Interviewer: An aspartate sits in a loop of the target, with both chains of an antibody Fv gathered around it. That target is the ubiquitin-like modifier protein SAMP2, from Haloarculaceae.

Its sequence is: MDVTCEVLGGGTHELELDADATYGDVLEAVGLSTQEASVLVGDSPVPEDRRIEVDSVQVLRLIKGGATPGGT

The starting antibody is: VH: QVQLVQSGAEVKKPGASVKVSCKASGYTFTDSLMHWVRQAPGQGLEWVGWIFPGEGITFYAQKFRGRVTMTRDTSISTAYMELSRLRSDDTAVYYCARISSGSDSGPQGWDPWGRGTLVTVSS VL: QAVLTQPPSVSGAPGQRVTISCTGSSSNIERNPFVHWYQQLPGTAPKLLIYENNKRPSGVPDRFSGSKSGTSASLAITGLQAEDEADYYCQSYDFDLKRQVFGGGTQLTVL

Here is the predicted structure of the unmutated complex.
């Protein structure tokens, strides 16, 4: 199945996933874990173990890390 | 008990700006998306945009881009919506509404809503 | 014009069943697995009534139910009561417009 994934604050990815893929597989495909990010469908968070029912999702990063990068 | 407490009514002239606040309590403010919706007198609901308070990421309806700014202060669990270059047709009640979020909860609608902030724009 | 079309008003007698339609398109209701409904009592903020097409939050009586088929959604209210007199809004997400969309609202009158 083809899924368009927009990582908010990042880039857009065109994913090709198995027909049985879950939203957690979207995170894996973009190199993120469920502790780092959440998948949104129509601005609504979805459980990572739920099967994908849409062709377009967003990924919202939940944790920026506690380090002090050079800047605001 | 989850609550959203909004700032009081505002009266503004055309061309001015307004900043509405929404103070959250009873949940982790940084974990949930917050939507802003307006309702003109006698009219339906119109979506303005959302903010994710954890990262400060925003997404605005195209109609409001360039006039709306959504911010937050995580130290006081408060979200803000500022609308600039006000026109008479911006007269509306402005609501904040939380979405239940997190992979554990599953998708839910918007609950609760704030009580609304009436913004009146008149010359 | 609202992106989702609802009848402007419906009415029913106490104890009757009423339905409120919400007509969208392939870019919203058909593609979006999540349609929500809100009840707005006079002078109050909207309150979540139905989420994810047919689910009720805690405290919403089971006489409220939702369904979705194709490009349309429907809210049904059975055992109509005077306290059900309110405005009702459906909500979806439009994948082409990339925004939240609401129905225009339906004023329910209990006669």
């Amino acid at each position: 199945m083809d899924v368009t994934c927009e990582v908010l604050g990042g880039g857009t990815h065109e994913l090709e996933l198995d027909a049985d893929a879950t939203y957690g597989d979207v995170l894996e495909a973009v190199g993120l874990s469920t502790q780092e990010a959440s998948v949104l469908v129509g601005d609504s968070p979805v459980p990572e173990d739920r099967r994908i029912e849409v062709d377009s999702v967003q990924v919202l990063r939940l944790i920026k890390g506690g380090a002090t990068p050079g800047g605001t | 008990q989850v609550q959203l407490v909004q700032s009081g009514a505002e009266v503004k002239k055309p061309g001015a700006s307004v900043k509405v606040s929404c103070k959250a309590s009873g949940y982790t403010f940084t974990d949930s998306l917050m939507h802003w919706v307006r309702q003109a007198p006698g009219q339906g609901l119109e979506w303005v945009g959302w903010i994710f308070p954890g990262e400060g990421i925003t997404f605005y309806a195209q109609k409001f881009r360039g006039r709306v700014t959504m911010t937050r202060d995580t130290s006081i669990s408060t979200a803000y919506m500022e609308l600039s270059r006000l026109r008479s047709d911006d007269t509306a009640v402005y609501y904040c509404a939380r979405i239940s979020s997190g992979s554990d909860s599953g998708p839910q609608g918007w609950d609760p809503w704030g009580r609304g902030t009436l913004v009146t724009v008149s010359s | 014009q609202a992106v989702l079309t609802q009848p402007p008003s419906v009415s029913g007698a106490p104890g009757q069943r009423v339905t409120i339609s919400c007509t969208g398109s392939s870019s919203n209701i058909e593609r979006n697995p999540f349609v929500h409904w809100y009840q707005q009592l006079p002078g109050t903020a909207p309150k979540l009534l139905i989420y994810e097409n047919n689910k009720r939050p805690s405290g919403v009586p089971d006489r409220f139910s939702g369904s979705k088929s194709g490009t349309s959604a429907s809210l049904a209210i059975t055992g109509l009561q005077a306290e059900d007199e309110a405005d009702y809004y459906c909500q979806s997400y439009d994948f082409d417009l990339k925004r939240q969309v609401f129905g225009g609202g339906t004023q329910l009158t209990v006669l």

How do they meet?

Designer: Every structure and effect here is a prediction, with no binding measurement behind it. Numbering is sequential along each chain; H: and L: mark the antibody's heavy and light chains, and target residues have no prefix.

The aspartate is D43. It forms hydrogen bonds with H:W50 and L:Q100, while L:Y93 lies against it and G42. H:F52 covers L60 and L62, and salt bridges join L:R31 to D55 and L:E52 to R50.

Interviewer: What does H:F52L do in CDR-H2?

Designer: It is predicted to weaken binding greatly. The phenylalanine rests on L60 and L62, and with leucine there is no reliable placement of the antibody. Leucine is still hydrophobic, so the ring's breadth may be what this patch needs.

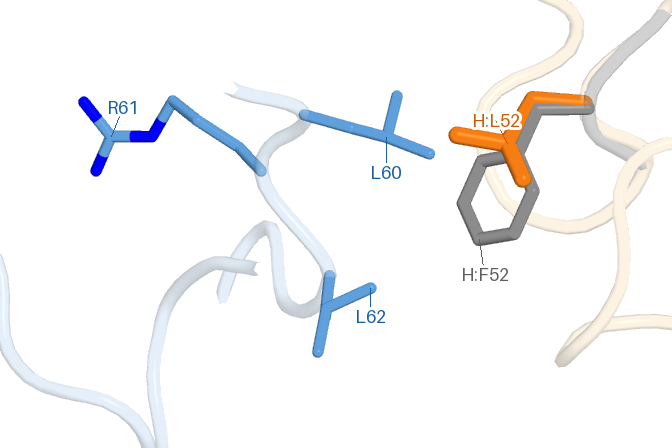
H:F52L laid onto the earlier pose near L60, R61 and L62, with the old side chain gray, the new one orange and target residues blue. Dashes in these pictures mark polar contacts in a single prediction; only those that persist from model to model count as bonds in the text.

Interviewer: What about H:W50H+H:F52S+H:S100I+H:Q108Y?

Designer: This variant is predicted to bind far worse. It replaces the tryptophan that meets L8 and D43, the ring over L60 and L62, and two CDR-H3 residues without lasting target contacts. Its own contacts are uncertain. Losing both large aromatics is a plausible cause, though the edits cannot be separated.

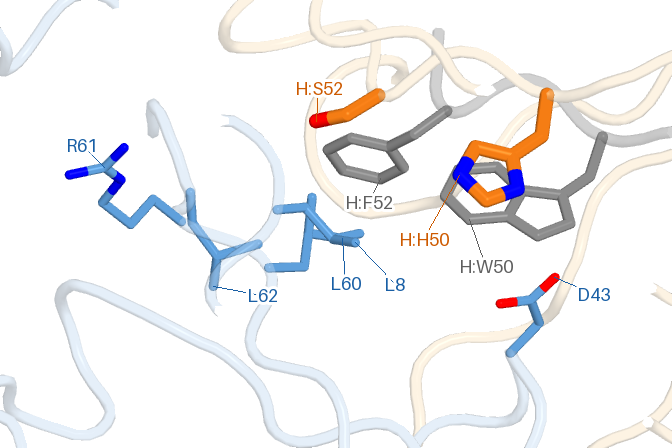
H:W50H+H:F52S with target L8, D43, L60 and L62.

Interviewer: And H:S101D, in CDR-H3?

Designer: That is expected to hurt. The serine sits against P45, while the aspartate variant has no dependable bound structure. Proline offers no partner for a charge, so drawing a carboxylate out of water there may be costly.

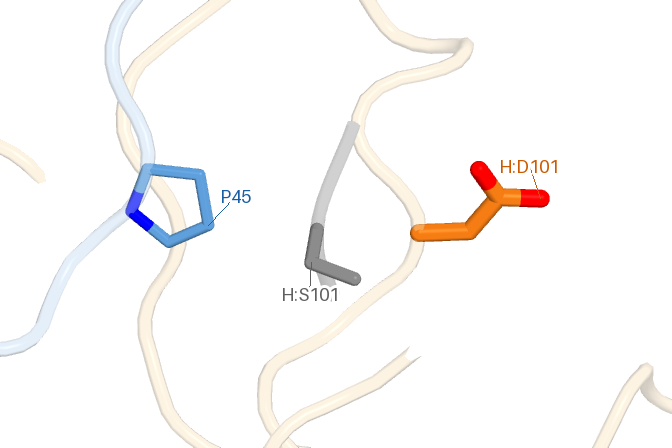
H:S101D laid onto the earlier pose beside target P45.

Interviewer: How does L:Q100S fare in CDR-L3?

Designer: Predicted binding is essentially unchanged. Glutamine hydrogen-bonds to D43 and the G42 backbone; serine bonds to D43 through both its side chain and its backbone. Elsewhere, H:W50 gains L40 and L:F34 loses V46. A smaller polar residue seems adequate if it still engages D43, but the starting antibody remains the best design so far.

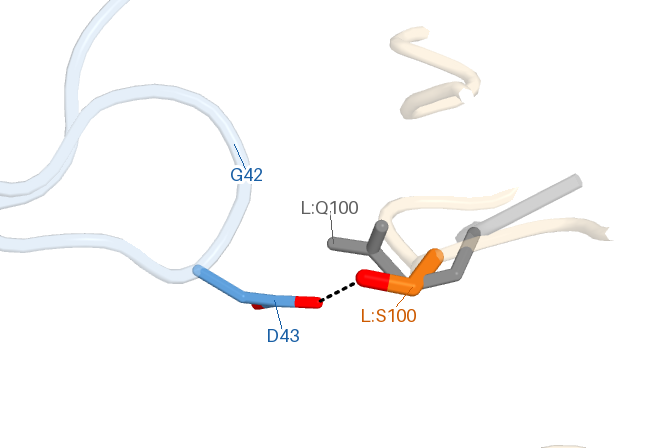
L:Q100S with target G42 and D43.

Interviewer: What happens with H:E55S, in CDR-H2?

Designer: The modelled interaction gets stronger, and the edit is carried forward. Glutamate only grazes R61, L62 and I63, and serine is just as lightly in touch with R61, L62 and K64. These contacts do not explain the gain.

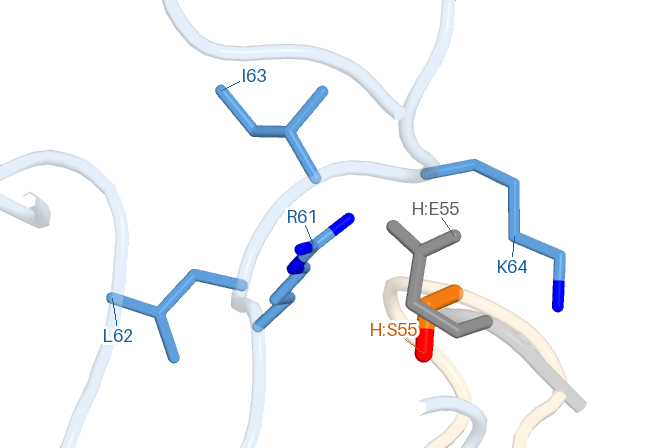
H:E55S with target R61, L62, I63 and K64.

Interviewer: On that background, what does L:Q100R do?

Designer: It is expected to hurt badly. Glutamine's hydrogen bonds to G42 and D43 give way to a complex whose arrangement is unclear. Although arginine's charge complements an aspartate, its side chain may be too long for this spot.

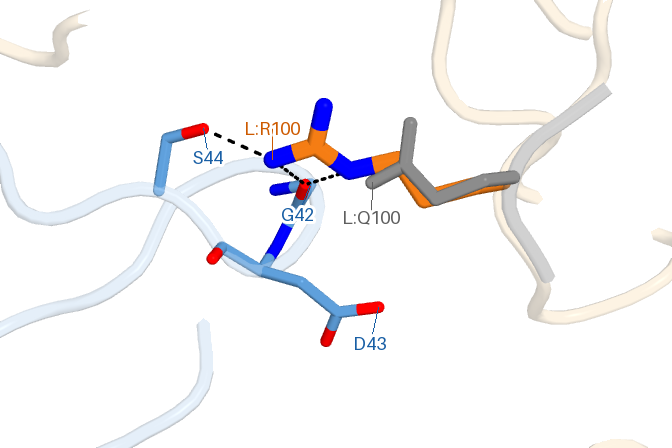
L:Q100R with target G42, D43 and S44.

Interviewer: And L:Y93T, in the same loop?

Designer: The modelled interaction gets much weaker. Tyrosine lies across G42 and D43, and the threonine variant cannot be placed with confidence. Glycine leaves the target's backbone open to a flat ring, a fit that a short, branched side chain probably cannot reproduce.

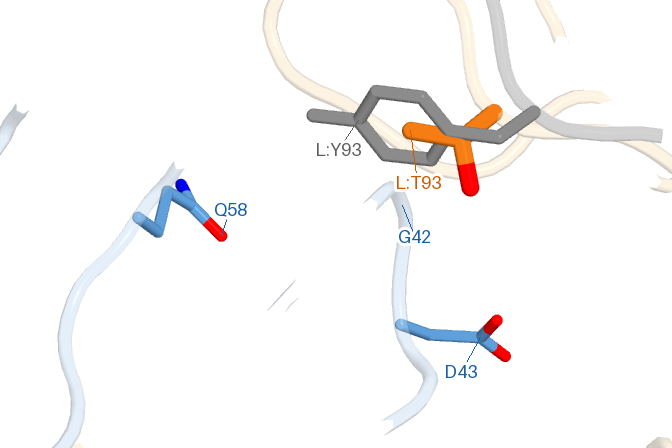
L:Y93T with target G42, D43 and Q58.

Interviewer: What comes of H:L33F+H:S55D+L:R31S+L:Y93F?

Designer: Together they are predicted to weaken binding sharply, with no trustworthy structure to show new contacts. The light chain gives up the arginine that pairs with D55 and the hydroxyl of the tyrosine beside G42 and D43. The heavy chain adds bulk near D43 and L60, and charge near R61 and K64. Any of these could contribute.

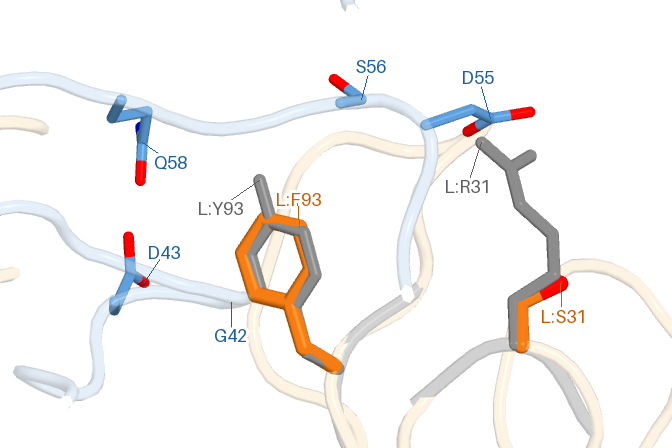
L:Y93F+L:R31S laid onto the earlier pose near target G42, D43, D55 and S56.

Interviewer: What about H:G56D, in CDR-H2?

Designer: It is predicted to strengthen binding. Glycine has no consistent target contact, whereas aspartate forms a salt bridge with K64. Next door, H:S55 gains a hydrogen bond to the R61 backbone and closer contact with L62. H:W50 also reaches L60, though H:P107 loses V46. The charge pair may steady this loop against the target. The best design so far now carries H:E55S+H:G56D.

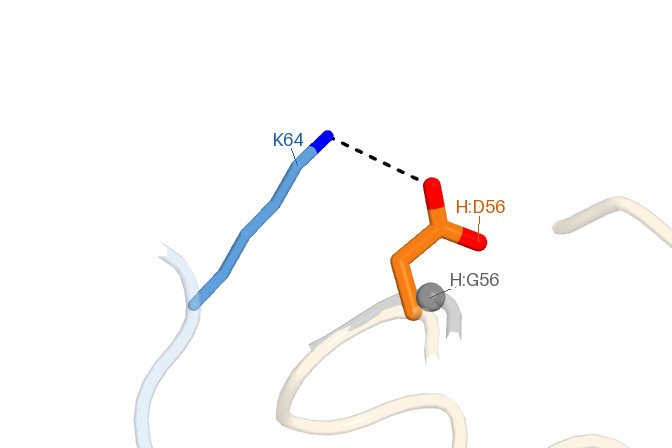
H:G56D with target K64.

Interviewer: How does H:L33Y fare in CDR-H1?

Designer: That variant is predicted to bind much worse. In the best design so far, the leucine nestles against L40; with tyrosine, the binding geometry is unresolved. A larger ring with a polar tip may crowd this hydrophobic contact.

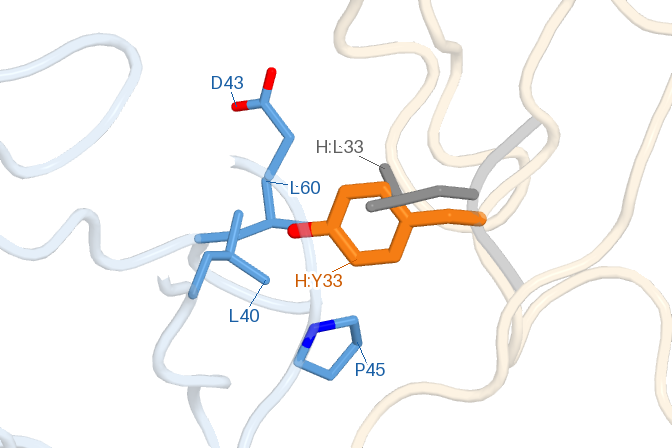
H:L33Y with target L40, D43, P45 and L60.

Interviewer: And H:L33I+H:F59L+H:I99V+H:D104W?

Designer: The combination is expected to help, and all four edits join the best design so far. H:I33 keeps the leucine's contact with L40 and adds L60, while the unedited H:I57 gains L8. H:L59 brushes L8, D43 and Q58, where phenylalanine brushed only Q58. H:V99 just reaches P45, whereas isoleucine lay firmly against S44 and P45. H:W104 skims P47, as the aspartate did, and also S38. A better hydrophobic fit around the target's leucines is plausible, but no single edit can take the credit.

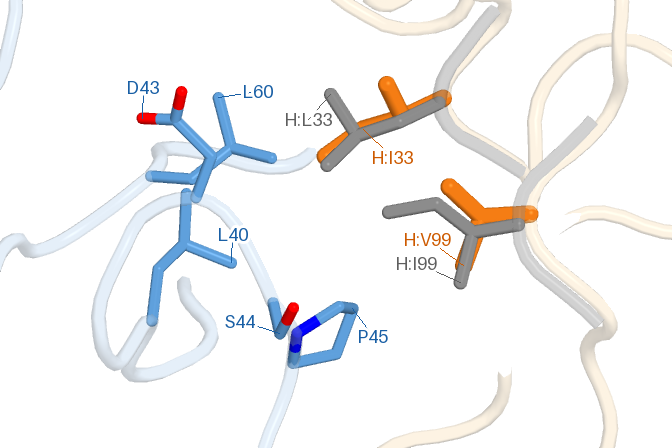
H:L33I+H:I99V with target L40, S44, P45 and L60.

Interviewer: What does L:Q100R do in this new setting?

Designer: Again the modelled interaction gets far weaker. Arginine keeps the hydrogen bond to the G42 backbone but bonds to S44 in place of D43, and H:I57 loses L8. Both glutamine and serine engage D43, which suggests that reaching it with suitable geometry matters more than carrying the opposite charge.

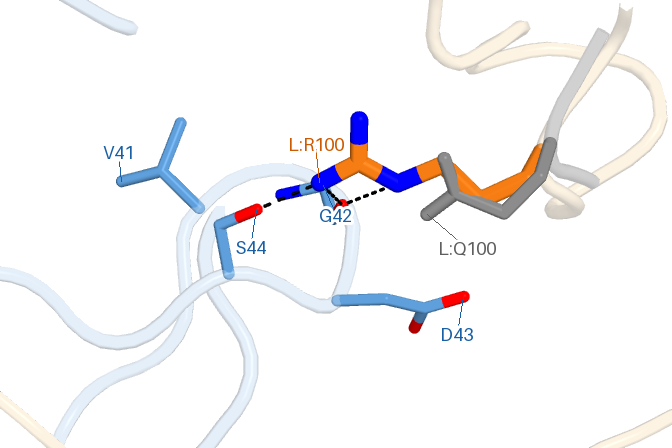
L:Q100R with target V41, G42, D43 and S44.

Interviewer: What happens with L:Y93I?

Designer: It is expected to hurt severely. The ring over G42 and D43 is gone, and where isoleucine would sit is uncertain. It is more hydrophobic than threonine, but that apparently does not make up for the missing flat surface.

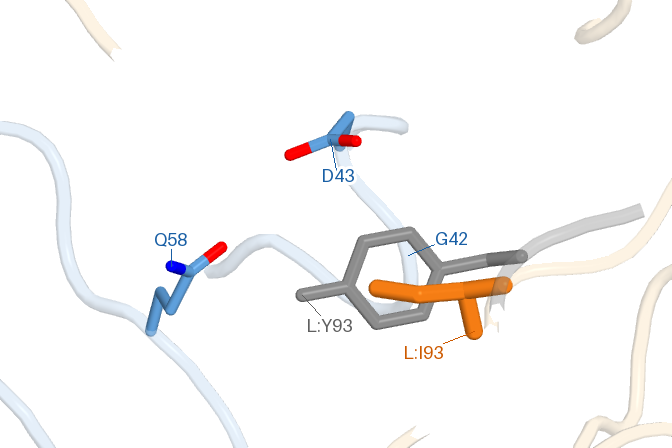
L:Y93I with target G42, D43 and Q58.

Interviewer: And L:Y93L?

Designer: This too is predicted to bind far worse, without a convincing bound arrangement. Leucine branches farther from the backbone than threonine or isoleucine, yet it also fails to stand in for tyrosine at G42 and D43. All three lack the ring, which is the likeliest common cause.

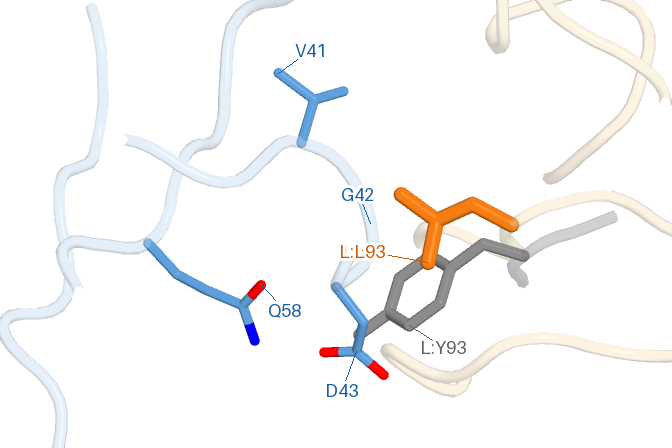
L:Y93L laid onto the earlier pose near target V41, G42, D43 and Q58.

Interviewer: How about L:F95R, also in CDR-L3?

Designer: It is predicted to weaken binding, so phenylalanine stays. The ring leans on S56, whereas arginine contacts V54 and hydrogen-bonds to the side chain and backbone of S56. Meanwhile, L:F34 loses V46. Surface hydrogen bonds compete with water, and these may not repay the lost packing and the cost of restraining a flexible side chain.

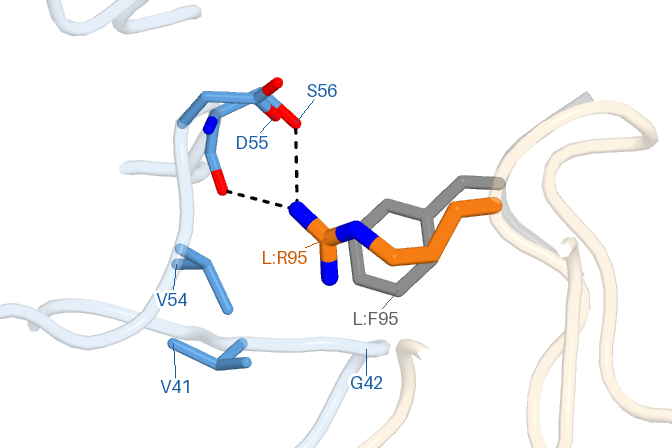
L:F95R with target V41, V54, D55 and S56.

Interviewer: Which design comes out best overall?

Designer: The one carrying H:L33I+H:E55S+H:G56D+H:F59L+H:I99V+H:D104W, with the light chain unchanged. It is predicted to bind far better than the start, and its interface is modelled with confidence.

Its sequence is: VH: QVQLVQSGAEVKKPGASVKVSCKASGYTFTDSIMHWVRQAPGQGLEWVGWIFPGSDITLYAQKFRGRVTMTRDTSISTAYMELSRLRSDDTAVYYCARVSSGSWSGPQGWDPWGRGTLVTVSS VL: QAVLTQPPSVSGAPGQRVTISCTGSSSNIERNPFVHWYQQLPGTAPKLLIYENNKRPSGVPDRFSGSKSGTSASLAITGLQAEDEADYYCQSYDFDLKRQVFGGGTQLTVL

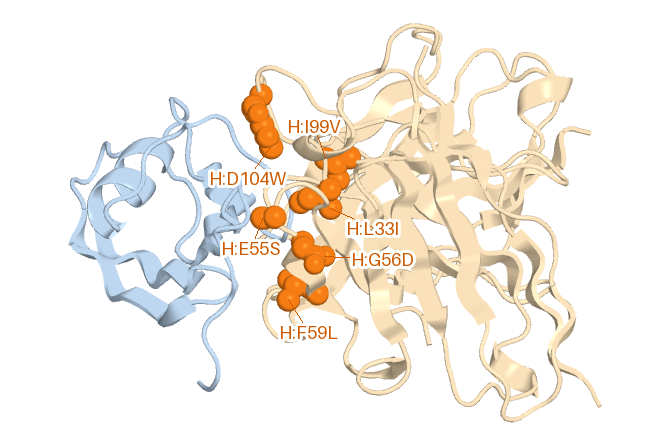
The whole final complex, with the target pale blue, the binder pale orange and side chains that differ from the start as orange spheres.

Interviewer: So what does this target want from a binder?

Designer: The predictions favor aromatic rings and neutral hydrogen-bond partners around G42 and D43: H:W50, L:Y93 and L:Q100, with serine tolerated in place of that glutamine. Over the target's L8, L40, L60 and L62, they favor hydrophobic cover from the rings of H:W50 and H:F52 and the aliphatic H:I33 and H:I57. Around that core, a small polar H:S55 meets the R61 backbone, and opposite charges pair H:D56 with K64, L:R31 with D55 and L:E52 with R50.

They argue against trading the rings of H:F52 or L:Y93 for smaller nonaromatic side chains, putting tyrosine at H:33, placing aspartate at H:101 beside P45, or using arginine at L:95 or L:100.